The starting design is a 116-residue nanobody set against a xylanase inhibitor C-terminal domain-containing protein from wheat (Triticum).

Target: MSEYSFLRFDANIPSQPPPGVHRQSTHILTPTQKSGHSYYVNLAGVRVGNSRVPSVTGEMFRRRRSGVGGCMIDIGTKMTAFVHAAYTHVEQAVRLHLQHRRAHFVQLQGHHLCVHQPAPHHDVLPSMTLHFENCAWLRVMPEHMFMKIVDEAGHQYQCLGLVSAWDMTVIGAMQQINHRFIFDLQASNPTLSFNPEACHLD

Starting design: QVQLVESGGGLVQPRGSLRLSCAASGFTEPPFFMSWYRQAPGKEREMVSTITESGNVINYSDSVKGRFTISRDNAKNTVYLHMNSLKPEDTAVYYCNAISFGGEPWGQGTQVTVSS

This is the structural model for those sequences.
Amino acid sequence: MSEYSFLRFDANIPSQPPPGVHRQSTHILTPTQKSGHSYYVNLAGVRVGNSRVPSVTGEMFRRRRSGVGGCMIDIGTKMTAFVHAAYTHVEQAVRLHLQHRRAHFVQLQGHHLCVHQPAPHHDVLPSMTLHFENCAWLRVMPEHMFMKIVDEAGHQYQCLGLVSAWDMTVIGAMQQINHRFIFDLQASNPTLSFNPEACHLD
Amino acid sequence: QVQLVESGGGLVQPRGSLRLSCAASGFTEPPFFMSWYRQAPGKEREMVSTITESGNVINYSDSVKGRFTISRDNAKNTVYLHMNSLKPEDTAVYYCNAISFGGEPWGQGTQVTVSS
Repeated sequence: MSEYSFLRFDANIPSQPPPGVHRQSTHILTPTQKSGHSYYVNLAGVRVGNSRVPSVTGEMFRRRRSGVGGCMIDIGTKMTAFVHAAYTHVEQAVRLHLQHRRAHFVQLQGHHLCVHQPAPHHDVLPSMTLHFENCAWLRVMPEHMFMKIVDEAGHQYQCLGLVSAWDMTVIGAMQQINHRFIFDLQASNPTLSFNPEACHLD
Repeated sequence: QVQLVESGGGLVQPRGSLRLSCAASGFTEPPFFMSWYRQAPGKEREMVSTITESGNVINYSDSVKGRFTISRDNAKNTVYLHMNSLKPEDTAVYYCNAISFGGEPWGQGTQVTVSS
């Protein structure tokens, strides 16, 4: 596997991002604990392909005063989980996109949404874009949004790599691949910054 | 058939301690998240703590922070909630929840009562 997540915790913000790369920034909310790698952010919306998912609002992702709910970014979590209400709308948007592209749906045990592997020259699988407050966004390419499944006969499938949760949203490591994340925790207004960055294995 | 079975609840005095267990079975893959929730009479169910597949704790609710500890034994597919410095406000039915591709099953719950 040549794909990596690159995560930095830094008291001093690194210099400029690589040439031609634009760094995005959004606020980090005060963490409820310091023992993990989970930081709260204000997710404002989700786009599937080029279309905003209109029923998914930032209010779905707000942490309540009791400390429950909200949206976290966490490197110790493999899969992204959306709070159930948001998951339902995101899954529906993905399904609609696949239907418009004439994907062949299949039911596989343990997965909510699967299709037969699309032909190589067909661009059937959507990307997803996570929109944060302050106009920051994180684009997830189809390769990191879907999981490839191969059966015993060698048939290939693509299954949505997102899960539903009762009352929380966690952006997991699969959706963070090929991005550099910078946590500036010393500022009076803590921020999360991120930009695309492929791991160079030279 | 997936199942979550909580155990370890009971009656305890204030400032006492208790350990809850949640045994998971029937999963084809380990759940991505396992959580403790609780529901006191007349109140909404609230999250207590969540732990990832790798054993990282992603949160504690403010009401239990510093008093409760979640941990996970991957070999037994079991999650624990170590509860210390218990208060009457901690009286509730405690539920285990798992999140996987196949859904988010719940356990039947175990009662914790902190007598005053």

Numbering is sequential along each chain, not by an antibody scheme. Structures and outcomes alike are computed, so each verdict reflects a prediction rather than an assay.

In CDR1, Phe32 rests on target Met79 and Val163, and Phe33 on target Thr77, Ala81, Met168 and Val170. CDR2 hydrogen-bonds to target Gln33, Tyr40 and Gly76. In CDR3, Ile99 and Phe101 meet a largely nonpolar patch around target Val163, while framework Tyr37 and Trp106 lie against target Trp166. This design is the first baseline, and a variant replaces the baseline only by improving on it.

With N56R and E104Y installed, the nanobody is predicted to be a superior binder. Asn56 only grazes the target, whereas Arg56 forms a salt bridge with target Asp74. Tyr104 trades the glutamate's hydrogen bond to the target Trp166 backbone for one to target His84, and packs against target His84, Ser164, Ala165 and Trp166. Either gain could contribute, and both substitutions enter the baseline.

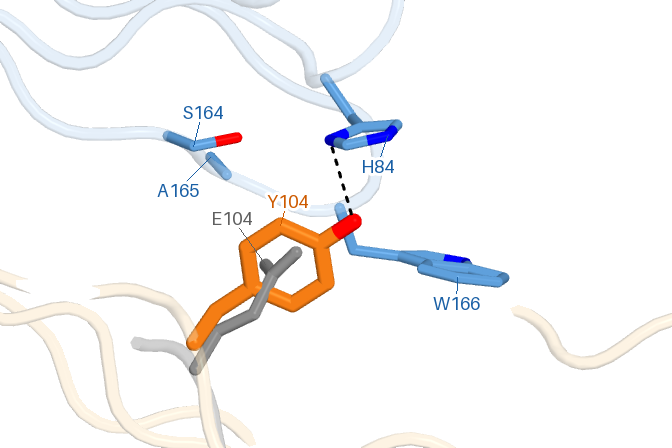
E104Y beside target His84, Ser164, Ala165 and Trp166, with the old side chain gray, the new one orange and target residues blue. Each close-up shows one of several predicted models, with close polar atoms joined by dashes; the text goes by what most predictions agree on, which may be fewer bonds.

With S54A and G102A, the binder is expected to hold the target less avidly. Position 54 stays marginal, but Ala102 loses the glycine's backbone hydrogen bond to target Gly110, and binder Tyr104 parts from target His84 and Ala165. Glycine may permit a loop shape that alanine disfavors.

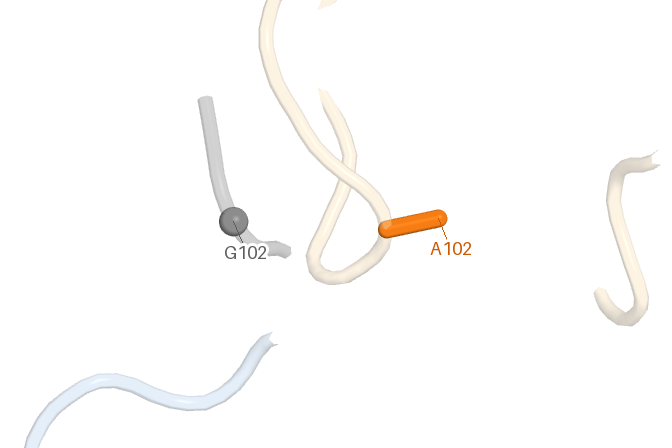
G102A, with the old binder laid onto the new pose and no target residue close enough to draw.

In the modelled complex, the T52S, I99R and Y104R variant binds far less favorably than the baseline. No reliable pose emerges, so its contacts are unknown. Two arginines may be poorly accommodated where Ile99 and Tyr104 cover the uncharged target stretch from Val163 to Trp166.

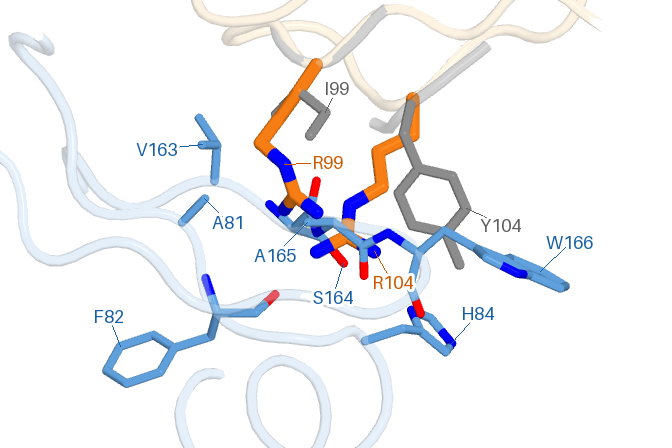
Y104R and I99R laid onto the earlier pose, near target His84, Val163, Ala165 and Trp166.

Installing E29D, R56N and Y104D gives a binder predicted to be inferior. Position 29 has no lasting contact in either form. Asn56 gives up the salt bridge to target Asp74, and the short, charged Asp104 keeps none of the tyrosine's contacts, so both recently acquired interactions disappear together.

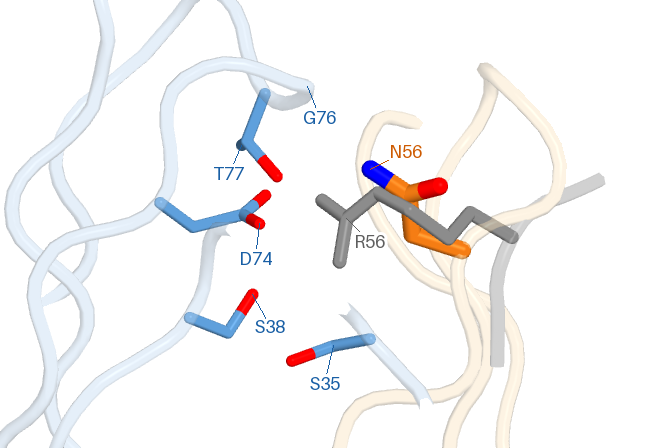
R56N near target Asp74, Gly76 and Thr77.

With F32N, F33W and F101R, the binder is expected to bind far less avidly. Trp33 touches more of the target than Phe33, but Asn32 exchanges nonpolar packing for hydrogen bonds to the target backbone. Arg101 bonds to target His111 while leaving target Gly161 and Val163. The polar contacts apparently cannot repay the loss of two aromatic rings.

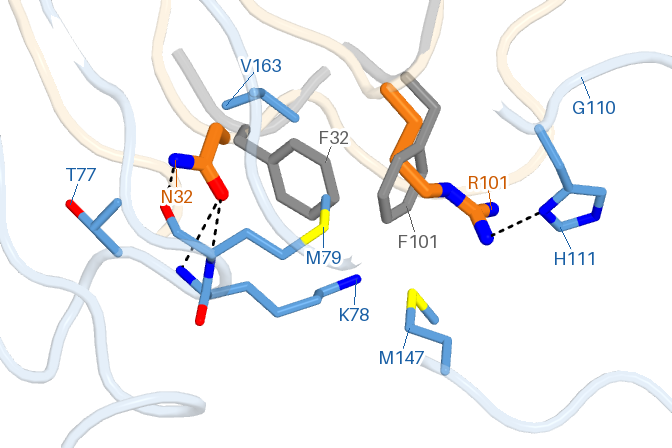
F101R and F32N among target Lys78, Met79, His111, Met147 and Val163.

The F101Y and G103S variant is computed to bind far less favorably. Tyr101 retains the phenylalanine's packing partners, Ser103 makes no stable contact, and binder Tyr104 loses target Ala165, while binder Glu29 gains a salt bridge to target Lys78. These modest changes do not explain so large a decline.

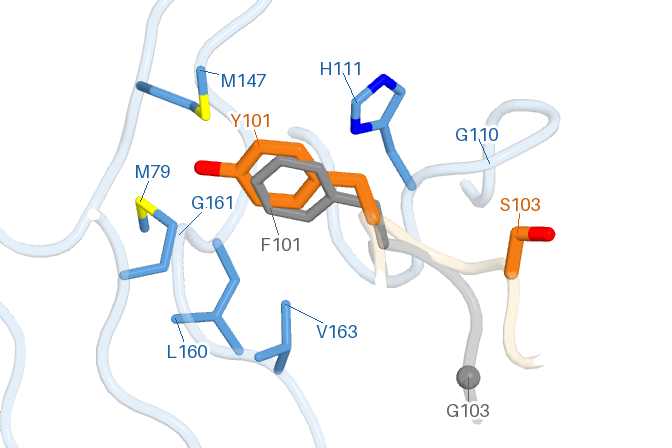
F101Y and G103S near target Met79, His111, Met147 and Val163.

With E53D, S54E and S100F in place, the prediction is a superior binder. Asp53 loses a faint contact with target Lys78, while Glu54 and Phe100, like the serines they replace, only brush target Gly76 and Val163, respectively. The contacts leave the gain unexplained. All three substitutions are carried forward.

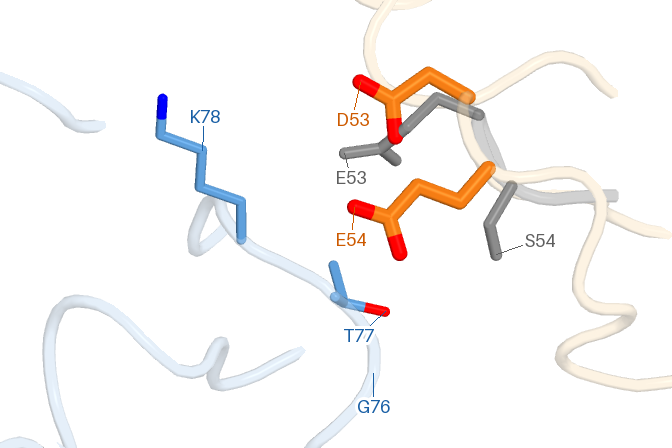
S54E and E53D beside target Gly76, Thr77 and Lys78.

With G102P and Y104T, far weaker binding is expected. The variant cannot be placed on the target with confidence. Proline restricts the backbone where Gly102 bonds to target Gly110, and threonine is probably too small to cover the tyrosine's site, so either could be responsible.

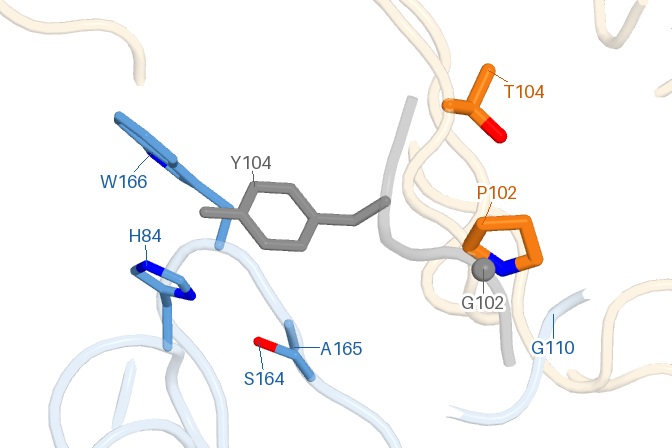
Y104T and G102P laid onto the earlier pose, near target His84, Gly110 and Trp166.

In the model, the F32Y and F33L variant binds less favorably than the baseline. Tyr32 still lies on target Met79 and Val163, but Leu33 retains only target Thr77, losing target Met168 and Val170. The leucine's shorter reach is a plausible cause, although a cost from the new hydroxyl cannot be excluded.

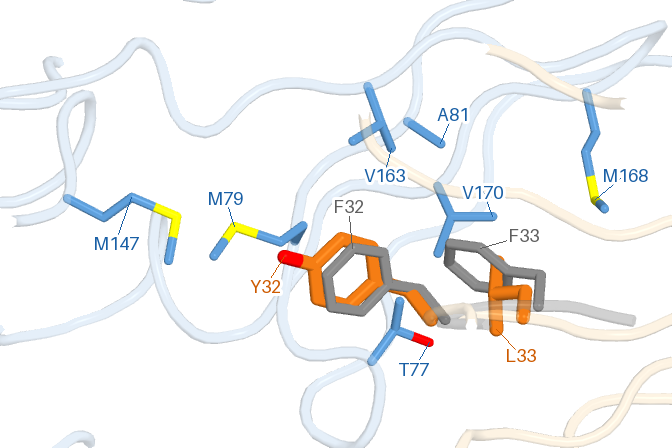
F33L and F32Y among target Thr77, Met79, Val163, Met168 and Val170.

With R56G and N59V installed, the nanobody is predicted to be a better binder. Gly56 forfeits the salt bridge to target Asp74, which is evidently dispensable here. Val59 settles against target Thr32 and Met72, which the asparagine only skims, and its nonpolar branches plausibly suit the methionine. Binder Phe33 also moves its contact from target Thr77 to Met79. Both substitutions join the baseline.

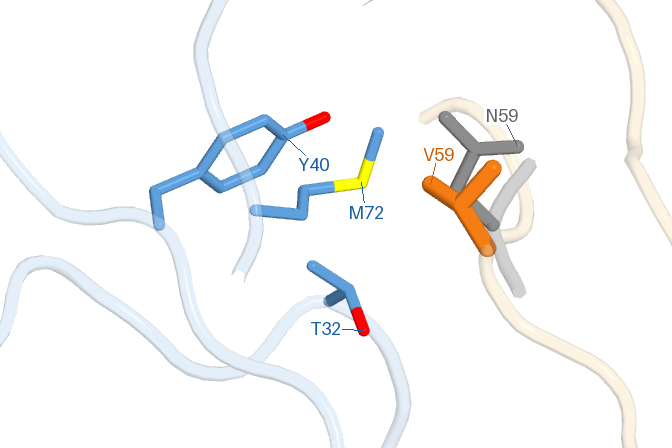
N59V beside target Thr32, Tyr40 and Met72.

With E54S and V59N, the binder is expected to engage the target less avidly. The restored serine and asparagine hydrogen-bond to target Gly76 and Tyr40, respectively, but the valine's packing disappears and binder Val57 releases target Gln33. Those contacts seem worth more than the recovered bonds, whose polar groups must first shed water.

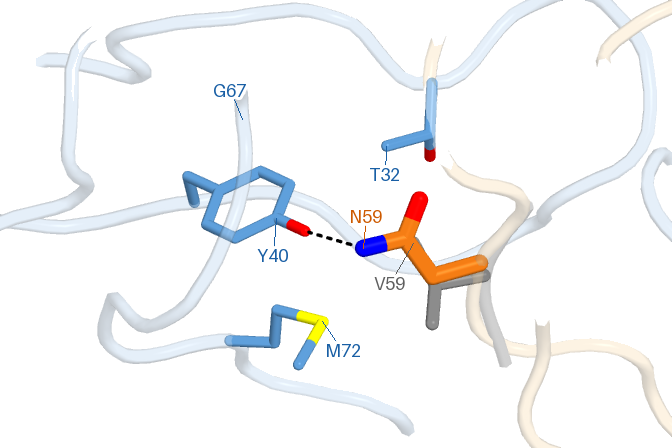
V59N near target Thr32, Tyr40, Gly67 and Met72.

In the computed complex, the T50V, E54L and I58Q variant binds far less favorably. Val50 keeps target Met168, and Leu54 gains contacts with target Gly76 and Thr77. Gln58, however, loses the isoleucine's packing against target Met72 and Val170 and its backbone hydrogen bonds to target Thr32 and Ser38. The pose shifts, suggesting that Ile58 helps anchor CDR2.

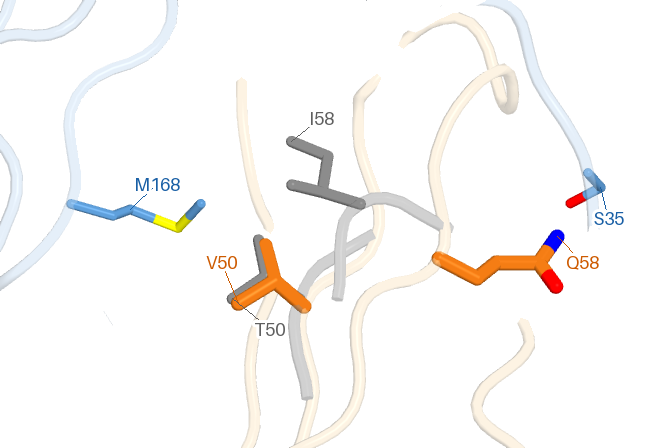
I58Q and T50V near target Ser35 and Met168, with the old binder laid onto the new pose.

Installing V57S, F101V and Y104D yields a binder predicted to be far inferior. Ser57 leaves target Gln33 to bond with target Ser38 and Asp74. In a shifted pose, Val101 touches only target Met79 and Asp104 only target Trp166. The smaller side chains probably cannot replace the broad contact of the two CDR3 rings.

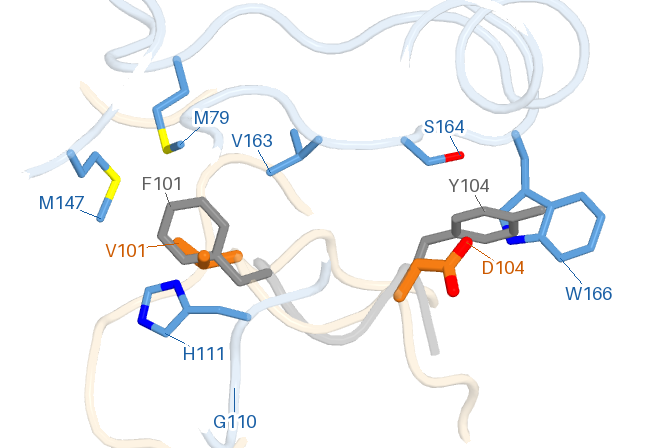
F101V and Y104D among target Met79, His111, Met147, Val163 and Trp166.

With F33I and T52V, much less avid binding is expected. Ile33 keeps target Val170 and gains target Thr77, but loses both methionines that the phenylalanine touches. Val52 reaches target Met72 and Asp74, while binder Val59 loses that methionine and binder Ile58 loses target Val170. The new packing may come at the expense of better existing contacts.

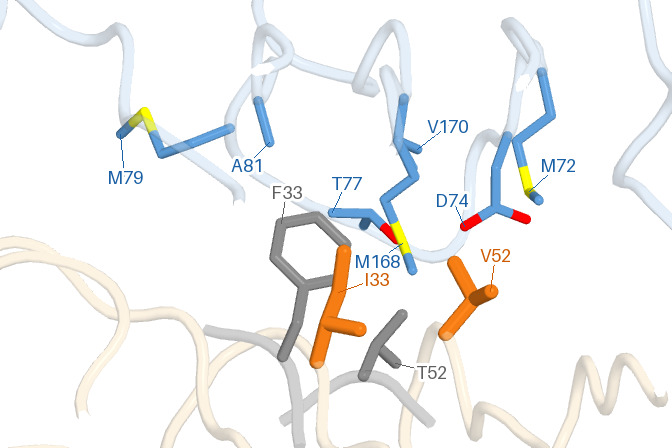
F33I and T52V among target Met72, Thr77, Met79, Met168 and Val170.

As modelled, the F33L and I99E variant binds far less favorably than the baseline. Leu33 holds only target Met168, and Glu99 loses target Ala165 while remaining against target Val163, a probably costly setting for a carboxylate. The binder shifts, and its Phe32 leaves target Met79 and Val163.

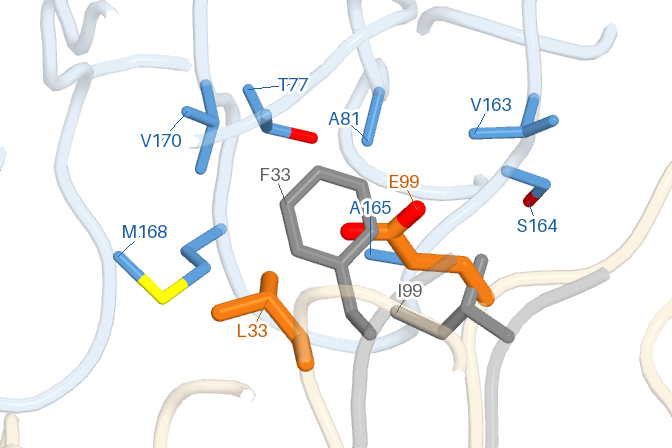
F33L and I99E near target Val163, Ala165, Met168 and Val170.

With E54S, I58K and Y104R in place, the prediction is an inferior binder. Ser54 bonds to the target Gly76 backbone, and Arg104 preserves the tyrosine's packing partners. Lys58 makes no lasting contact, and binder Tyr37 loses its packing against target Trp166. The result again fits a preference for a nonpolar residue at 58, without isolating it.

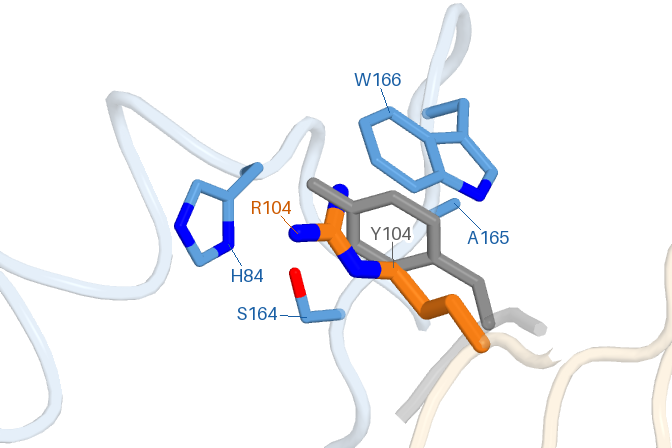
Y104R beside target His84, Ser164, Ala165 and Trp166.

With F32A and F101Y, the binder is expected to bind less tightly. Ala32 still touches target Met79 but falls short of target Val163. Tyr101 keeps the ring's packing and adds target Met79, yet lacks the backbone hydrogen bond to target His112. Either loss may matter.

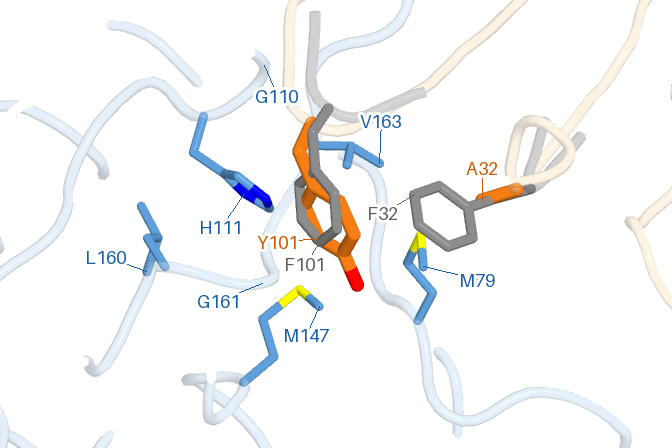
F101Y and F32A among target Met79, His111, Met147 and Val163.

In the predicted complex, the V57Y and F101Q variant binds far less favorably. Tyr57 lies against target Gly36 and Ser38, abandoning the valine's backbone hydrogen bond to target Gln33. Gln101 bonds to target His111 but no longer covers target Met147 and Gly161, and binder Phe33 loses target Met79 and Met168. Reduced nonpolar contact is a likely contributor.

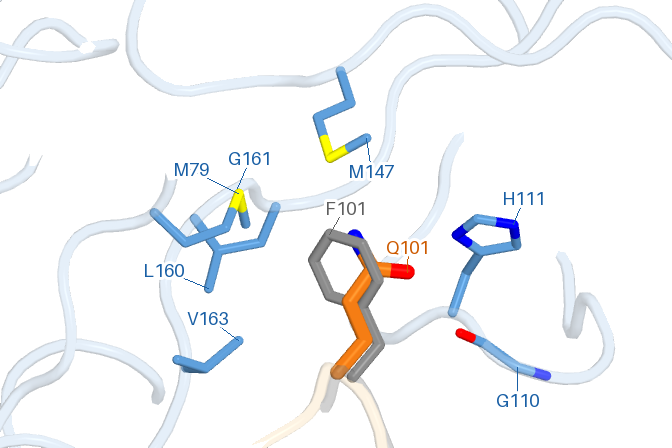
F101Q near target His111, Met147, Gly161 and Val163.

The best design is the baseline established by R56G and N59V. Relative to the start it carries E53D, S54E, N56G, N59V, S100F and E104Y, and it is predicted to bind far better, with a confidently modelled interface.

Final design: QVQLVESGGGLVQPRGSLRLSCAASGFTEPPFFMSWYRQAPGKEREMVSTITDEGGVIVYSDSVKGRFTISRDNAKNTVYLHMNSLKPEDTAVYYCNAIFFGGYPWGQGTQVTVSS

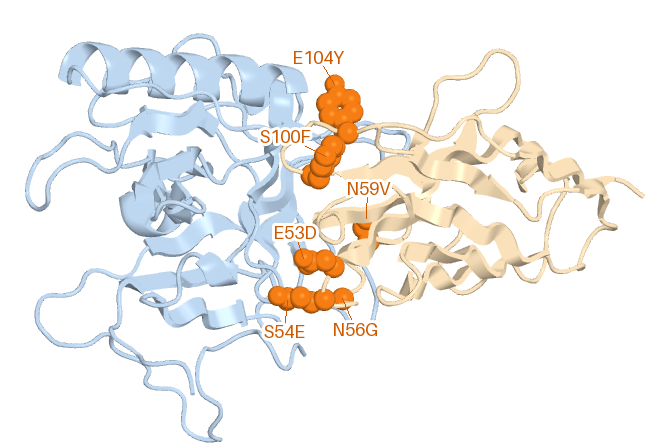
The final complex, with the target pale blue, the binder pale orange and side chains that differ from the start as orange spheres.

The predictions favor a binder that covers this target's nonpolar patches with closely fitting side chains, although every variant combines substitutions, so individual preferences remain inferences. Aromatic rings carry much of the interface: Phe32 on target Met79 and Val163, Phe33 on target Met79, Met168 and Val170, Phe101 on target His111, Met147 and Val163, and Tyr104 on target His84 and Trp166, supported by framework Tyr37 and Trp106. Branched aliphatic residues suit binder positions 58 and 59, around target Met72, and position 99, over target Val163 and Ala165. Glycines at binder positions 102 and 103 are best retained, as are the backbone hydrogen bonds from 57 and 58, whereas peripheral positions 53, 54, 56 and 100 accept some change. The predictions disfavor shrinking the rings or making them more polar, even with tyrosine at 101, placing charge at 58, 99 or 104, and giving up nonpolar packing to gain a hydrogen bond.